The target was a Cro/C1-type HTH DNA-binding domain-containing protein from an unclassified Arthrobacter.

Target sequence: MNKEPAQADNSADVEIADRIMHAMIVKGVNLKALSAETDISYSTLRRSLHQTRDDRRSFSIQELCRIAGALNTPASTLLPDDMAVRSAA

Starting antibody Fv (heavy chain H: and light chain L:, each numbered sequentially): VH: QVQLKESGPGLVAPSQSLSITCTVSGFSETTNYEHWVRQPPGKGLEWLGVILSSGGTDYNSALMSRLSINRDNSKSQVFLKLNSLQTDDTAIYYCARVSLENDFTMAYWGQGTLVTVSA VL: DIQMTQSPASLSASVGETVTITCRASENVYDKLAWYQHKQGKSPQLLVYNADSLAEGVPSRFSGSGSGTQFSLKINSLQPEDFGSYYCQHPIGLPRTFGGGTKLEIK

Predicted complex (target, then binder):
Amino acid sequence: MNKEPAQADNSADVEIADRIMHAMIVKGVNLKALSAETDISYSTLRRSLHQTRDDRRSFSIQELCRIAGALNTPASTLLPDDMAVRSAA
Amino acid sequence: QVQLKESGPGLVAPSQSLSITCTVSGFSETTNYEHWVRQPPGKGLEWLGVILSSGGTDYNSALMSRLSINRDNSKSQVFLKLNSLQTDDTAIYYCARVSLENDFTMAYWGQGTLVTVSA
Amino acid sequence: DIQMTQSPASLSASVGETVTITCRASENVYDKLAWYQHKQGKSPQLLVYNADSLAEGVPSRFSGSGSGTQFSLKINSLQPEDFGSYYCQHPIGLPRTFGGGTKLEIK
Repeated sequence: MNKEPAQADNSADVEIADRIMHAMIVKGVNLKALSAETDISYSTLRRSLHQTRDDRRSFSIQELCRIAGALNTPASTLLPDDMAVRSAA
Repeated sequence: QVQLKESGPGLVAPSQSLSITCTVSGFSETTNYEHWVRQPPGKGLEWLGVILSSGGTDYNSALMSRLSINRDNSKSQVFLKLNSLQTDDTAIYYCARVSLENDFTMAYWGQGTLVTVSA
Repeated sequence: DIQMTQSPASLSASVGETVTITCRASENVYDKLAWYQHKQGKSPQLLVYNADSLAEGVPSRFSGSGSGTQFSLKINSLQPEDFGSYYCQHPIGLPRTFGGGTKLEIK
């Protein structure tokens, strides 16, 4: 049984989820609206945005692009600053 | 089970500052957002502001010049500060935590703490 | 800013009656509306989210409806514990204001 501690990579997923939720709150987009606009199921969004260590799954690149489009913001704004710089390079 | 409890000064003089602490238990620090809401005597609920897990804040625009919200995730505490108090700042002050399952609504509330602003 | 207008401001009703409280948003808020119950001496309690979804533990005699700018909370067969104040709220976006409230009193 492989019981690895939470890796630093999980902290990036937590930050991405937090940035998505912050953008939703600022722009007035709830989960139902985001689900409809992105064609990502409500339960998938809830699970992916949930900030517990055991339940969250990573968003795919395609999902992040759809979410960014629905929130009318560049996809890079949803990534941690160090990850966004690394992606552009 | 998530529990919240407000601790405030009770009685404060006008022109001074109000500080209230919300202590949260039974939760993960990385997953939740807290609101502050107050109810003046005989009036309705008034939203004051919200703080995100990262420390980012949004405030009621009518109060934002006097209001600050901070958090200390290591102590599971959220703090409300309201400056330049007047008697109409007398209210019961509540902290509340957002539930993602209920689409960012205030699903968990503290018991509230009465603050009276009086000379 | 989005303004939330509740009506009526107060309402008297008897146990067993059915009542409806309304909330109007100054702009389209889609289904982004919540209802809270607040009894004197108690903390507010979430009743409804997303306009029509009941929070866990809320009795089925409560129901929410509406979308866009017009919303209602219906309480069927009022019970003694239902008397108190009710508030609508736009919980996402800015500002996160409450309606003015509806005080539901026993007749």

All structures and effects on binding were computed from modelled interfaces rather than measured.

The first step combined H:S53I and L:N50K, and predicted binding went down. H:Ser53, in CDR-H2, had hydrogen-bonded to target Asp18, while L:Asn50 only grazed target Asn30. The variant could not be placed reliably on the target. Isoleucine has no hydroxyl to offer a carboxylate, a plausible cost, although the lysine may also have contributed. The starting sequence remained the working design.

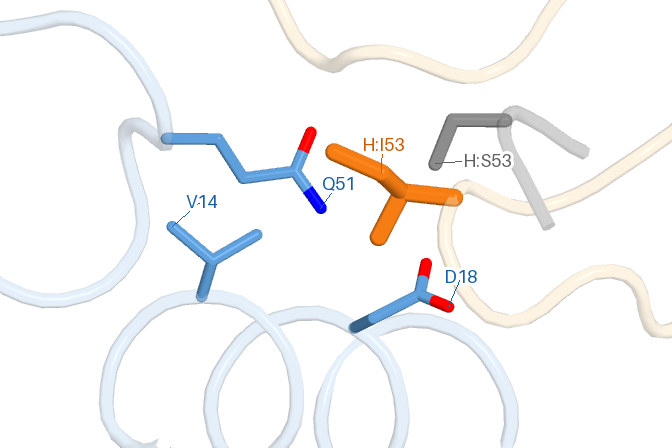
H:S53I near target Val14, Asp18 and Gln51, with the old side chain gray, the new one orange and the target's residues blue. Each close-up shows one of several predicted models, with close polar atoms joined by dashes; a bond that most other predictions lack is treated as absent in the text.

After H:D103S, H:F104W and L:N50T in the next step, modelled binding deteriorated sharply. In CDR-H3, H:Asp103 had hydrogen-bonded to target Asn30 and the backbone of Leu31, and H:Phe104 had rested on target Met21, Met24 and Ile25. No dependable pose emerged. Serine may have been too short or tryptophan too bulky, and neither effect could be separated from the change at the peripheral L:Asn50.

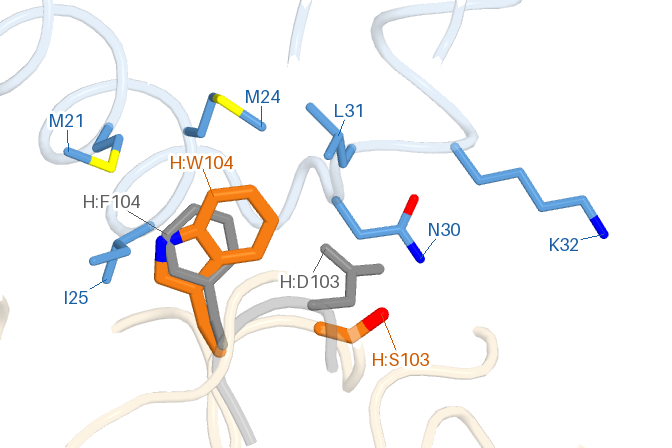
H:F104W and H:D103S with target Met21, Met24, Ile25, Asn30, Leu31 and Lys32.

With H:T31A, H:L100S and L:D31R, binding was expected to fall far below that of the working design. H:Thr31 had lain against target Gln51, and H:Leu100 against target Leu31, Arg46, Leu49 and His50. The new arrangement was uncertain, but a small polar serine would fill the leucine's space poorly. Arginine also put a positive charge where L:Asp31 had brushed target Asn30 and Lys32.

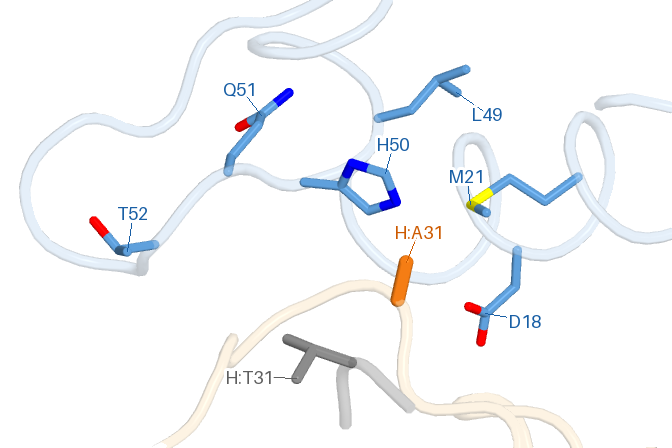
H:T31A with target Asp18, Met21, Leu49, His50, Gln51 and Thr52.

The predicted affinity with H:D103L and H:F104L was essentially unaltered, although the pose shifted. H:Leu103 took over target Met21 and Met24 from the old phenylalanine, while H:Leu104 moved to target Gly28, Val29 and Asn30. The aspartate's hydrogen bonds disappeared, and gains elsewhere included a salt bridge from H:Glu29 to target Arg46. Keeping the methionines covered by a nonpolar side chain may have helped balance the exchange. The pair was not retained.

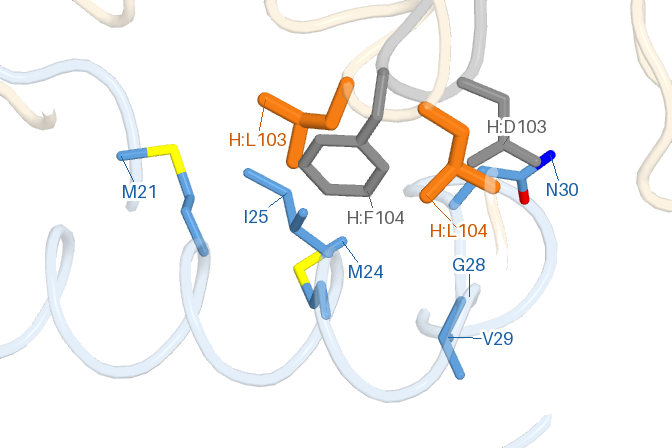
H:F104L and H:D103L with target Met21, Met24, Ile25, Gly28, Val29 and Asn30, the old binder laid onto the new pose.

The computed effect of H:L100M and L:R96Y on binding was neutral. Methionine kept the leucine's contacts with target Leu31, Leu49 and His50, and exchanged Arg46 for Met21. In CDR-L3, tyrosine settled against target Ile25, which the arginine had scarcely reached. Both suited these largely nonpolar surfaces, but the working design stayed as it was.

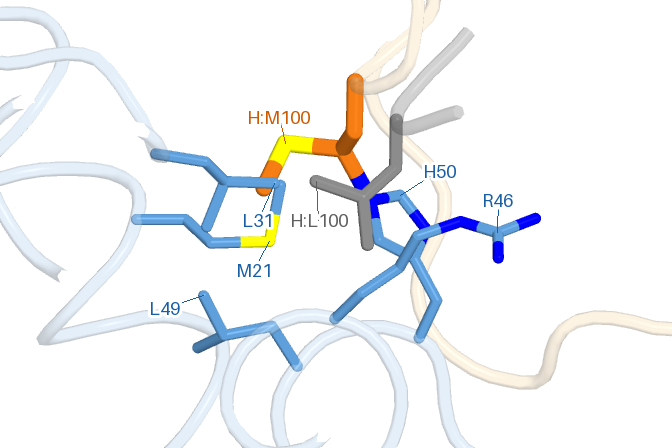
H:L100M with target Met21, Leu31, Arg46, Leu49 and His50.

Compared with the working design, the variant carrying H:F104G and L:R96K ranked lower for predicted binding, and its position on the target was unresolved. Glycine removed the ring that had covered target Met21, Met24 and Ile25. This seemed a likelier cause than the conservative replacement of L:Arg96, which had hardly met the target.

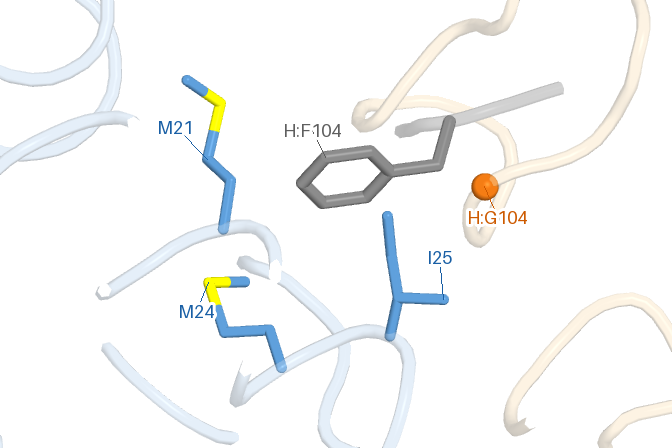
H:F104G with target Met21, Met24 and Ile25.

The following step brought H:N32S, H:Y33A and H:G56L, and predicted binding went up. H:Gly56 had made no steady contact, whereas leucine lay against target Arg19 and His22, whose long chain and flat ring can both support nonpolar packing. Alanine gave up the tyrosine's packing on target Met21 and Ile25, retaining only a faint touch on the latter, and H:Ser32 just reached target Asp18. The leucine offered the clearest explanation, though it was not tested alone. All three substitutions entered the working design.

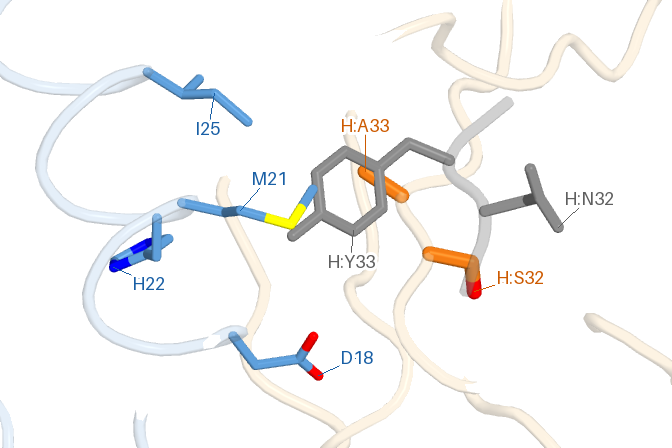
H:Y33A and H:N32S with target Asp18, Met21, His22 and Ile25.

Modelled binding deteriorated greatly after H:L52K, L:D31L and L:R96G, and no trustworthy complex was obtained. H:Leu52 had sat against target Asp18, Met21 and His22, where a long, charged lysine may have been hard to accommodate despite the nearby aspartate. The light-chain substitutions removed charged side chains that had lightly touched target Asn30 and Ile25, so the cause remained open.

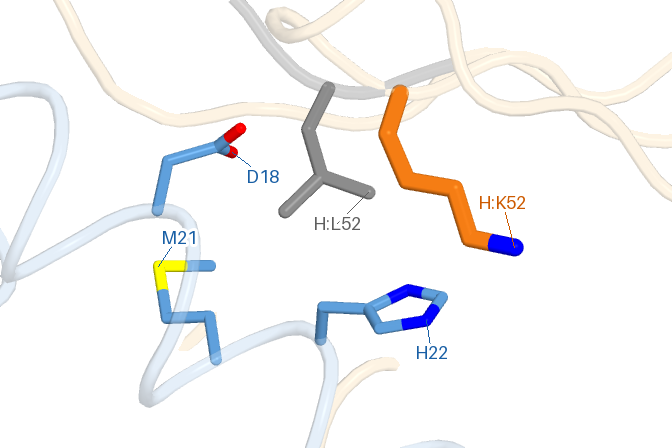
H:L52K with target Asp18, Met21 and His22.

With H:T31G and L:I92F, binding was expected to decrease. By now H:Thr31 packed against target Val14 and Gln51 and hydrogen-bonded to the backbone of Leu49 and Gln51, whereas glycine merely skimmed Val14. Phenylalanine kept the isoleucine's contacts with target Ile25, Gly28 and Asn30. The visible loss was therefore in CDR-H1, where in this setting little seemed to make up for the threonine.

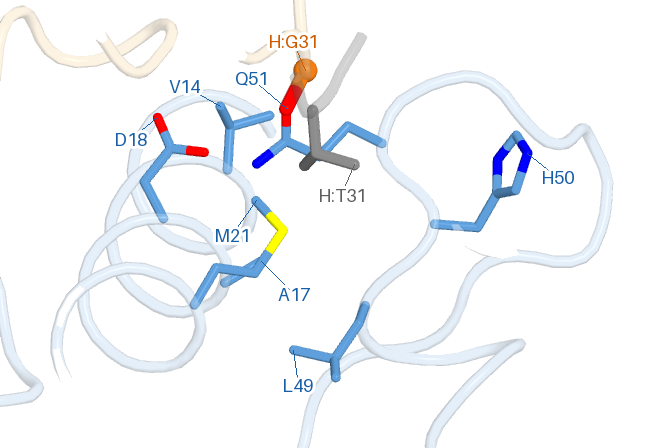
H:T31G with target Val14, Ala17, Asp18, Met21, Leu49, His50 and Gln51.

Predicted affinity was compromised when H:T31G was paired with H:E101D. The threonine's contacts gave way to a hydrogen bond from the glycine backbone to target Asp18. H:Glu101 had only brushed target Tyr42, Arg46 and His50, and the shorter aspartate hydrogen-bonded to His50. These new bonds apparently did not offset what was lost, and the pair was dropped.

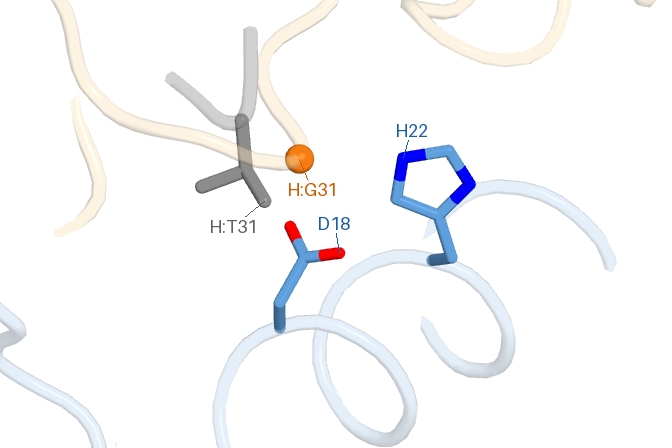
H:T31G with target Asp18 and His22, the old binder laid onto the new pose.

The computed effect of H:L52S together with H:E101D was favorable. Serine kept the leucine's contact with target His22, gave up Met21 and hydrogen-bonded to Asp18, a natural partner for a hydroxyl. H:Asp101 this time formed a salt bridge with target Arg46, in place of the glutamate's loose contacts. Elsewhere, L:Ile92 gained target Val29 and H:Asp103 lost its hydrogen bond to target Asn30. Better polar pairing probably explained the gain, and both substitutions were carried forward.

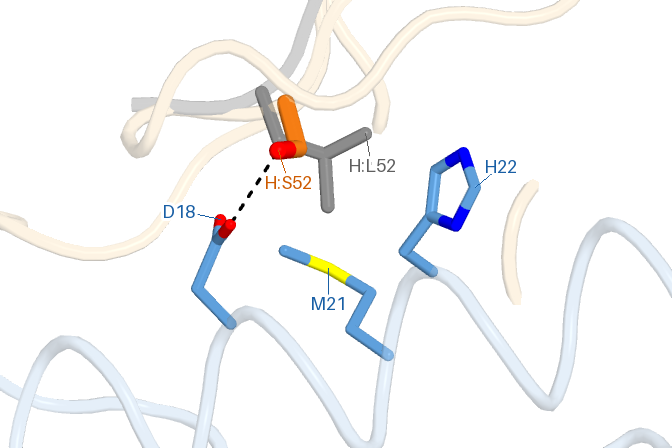
H:L52S with target Asp18, Met21 and His22.

Set against this new working design, the variant with H:E29S, H:S53T and H:D101S ranked lower for predicted binding. H:Glu29 had packed against and hydrogen-bonded to target His50, which serine barely reached. H:Thr53 kept the backbone hydrogen bond to target Asp18 but not the serine's side-chain bond. At H:101, the salt bridge to target Arg46 became an uncharged hydrogen bond. Any of these losses could have mattered.

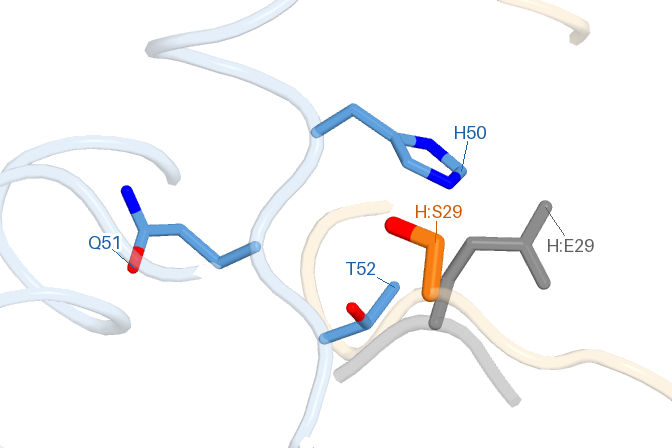
H:E29S with target His50, Gln51 and Thr52.

On adding H:T31I, H:T57W and H:D103M, predicted binding went down steeply, leaving no credible pose. H:Thr31 had fitted against target Val14, Ala17 and Gln51 and hydrogen-bonded to the backbone of Leu49. H:Asp103 had bonded to the backbone of target Leu31, and H:Thr57 had grazed target His22. Crowding by the larger side chains was one possibility, since earlier variants had lost the hydrogen bonds at H:103 without a net predicted penalty in one case.

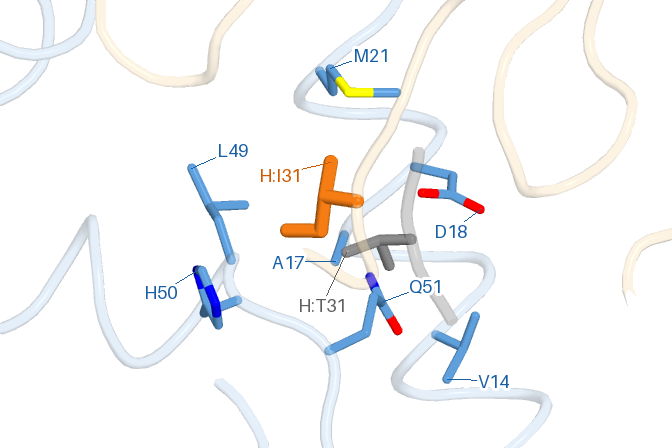
H:T31I with target Val14, Ala17, Asp18, Met21, Leu49, His50 and Gln51.

Modelled binding improved after H:T31G and H:S32N, the latter restoring the original asparagine. Glycine made no steady contact, and asparagine, like the serine, only brushed target Asp18, so their own contacts did not explain the result. Nearby, H:Glu29 gained a backbone hydrogen bond to target His50, H:Thr30 moved from target Val14 and Gln51 to His50, and H:Ser54 gained target Glu15. Glycine may have let CDR-H1 resettle, but its earlier failures suggested a dependence on the surrounding sequence. Both substitutions were kept.

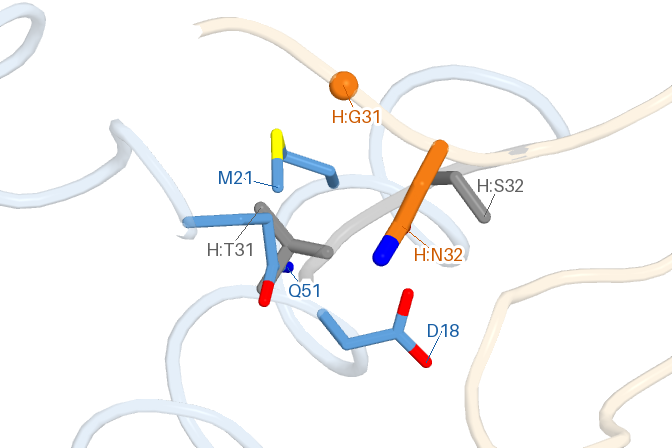
H:T31G and H:S32N with target Asp18, Met21 and Gln51, the old binder laid onto the new pose.

With H:E29R and H:S54L, binding was expected to decrease greatly. Arginine traded the backbone bond to target His50 for one to Gln51 and lay against Thr52. Leucine packed on target Glu15 and Asp18 but lost the serine's hydrogen bonds to Asp18, and H:Ser53 lost its backbone bond there too. A nonpolar group against carboxylates was a likely cost, as was perhaps the charge reversal near target Arg46 and Arg53.

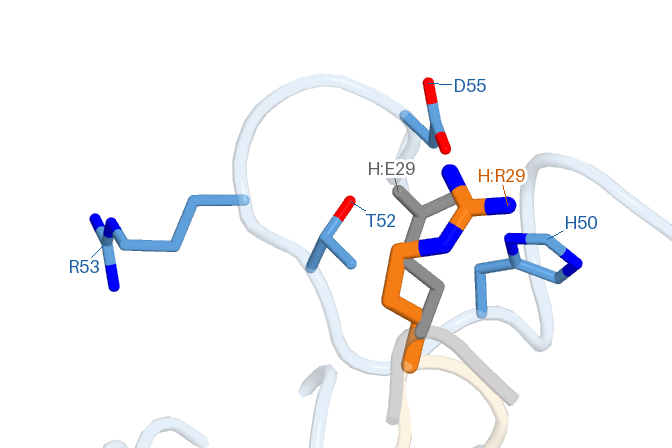
H:E29R with target His50, Thr52, Arg53 and Asp55.

The best design overall carried H:T31G, H:Y33A, H:L52S, H:G56L and H:E101D. Its predicted binding was far better than at the start, with moderate confidence in the modelled interface.

Final sequence: VH: QVQLKESGPGLVAPSQSLSITCTVSGFSETGNAEHWVRQPPGKGLEWLGVISSSGLTDYNSALMSRLSINRDNSKSQVFLKLNSLQTDDTAIYYCARVSLDNDFTMAYWGQGTLVTVSA VL: DIQMTQSPASLSASVGETVTITCRASENVYDKLAWYQHKQGKSPQLLVYNADSLAEGVPSRFSGSGSGTQFSLKINSLQPEDFGSYYCQHPIGLPRTFGGGTKLEIK

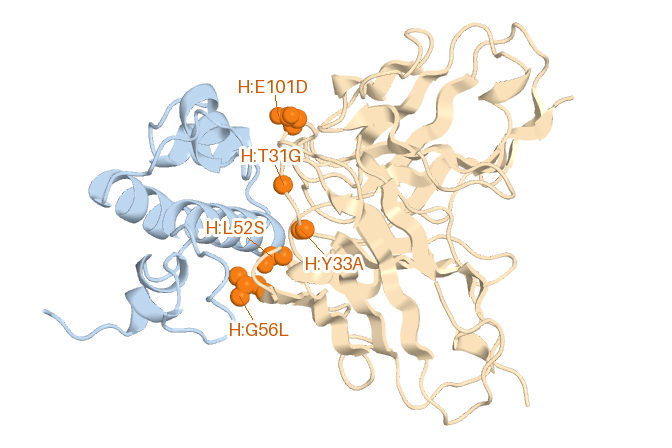
The whole final complex, with the target pale blue, the binder pale orange and side chains that differ from the start as orange spheres.

The predictions favored small hydroxyl side chains at H:52, H:53 and H:54 around target Asp18, leucine at H:56 against target Arg19 and His22, and aspartate at H:101 opposite target Arg46. They also favored substantial nonpolar side chains at H:100 and H:104, covering target Met21, Met24, Ile25 and Leu49. The target's Gly28 to Asn30 loop was held by L:Ile92 and by hydrogen bonds from L:Asp31, L:Lys32 and H:Asp103, while L:Gly93 and L:Arg96 bonded to the backbone of target Ile25. Glycine at H:31 was favored only in one sequence context.

The changes to avoid, all inferred from combined substitutions, were bulky residues at H:52 to H:54, very small ones at H:100 or H:104, and replacement of the acids at H:29 and H:101 with neutral or positive side chains.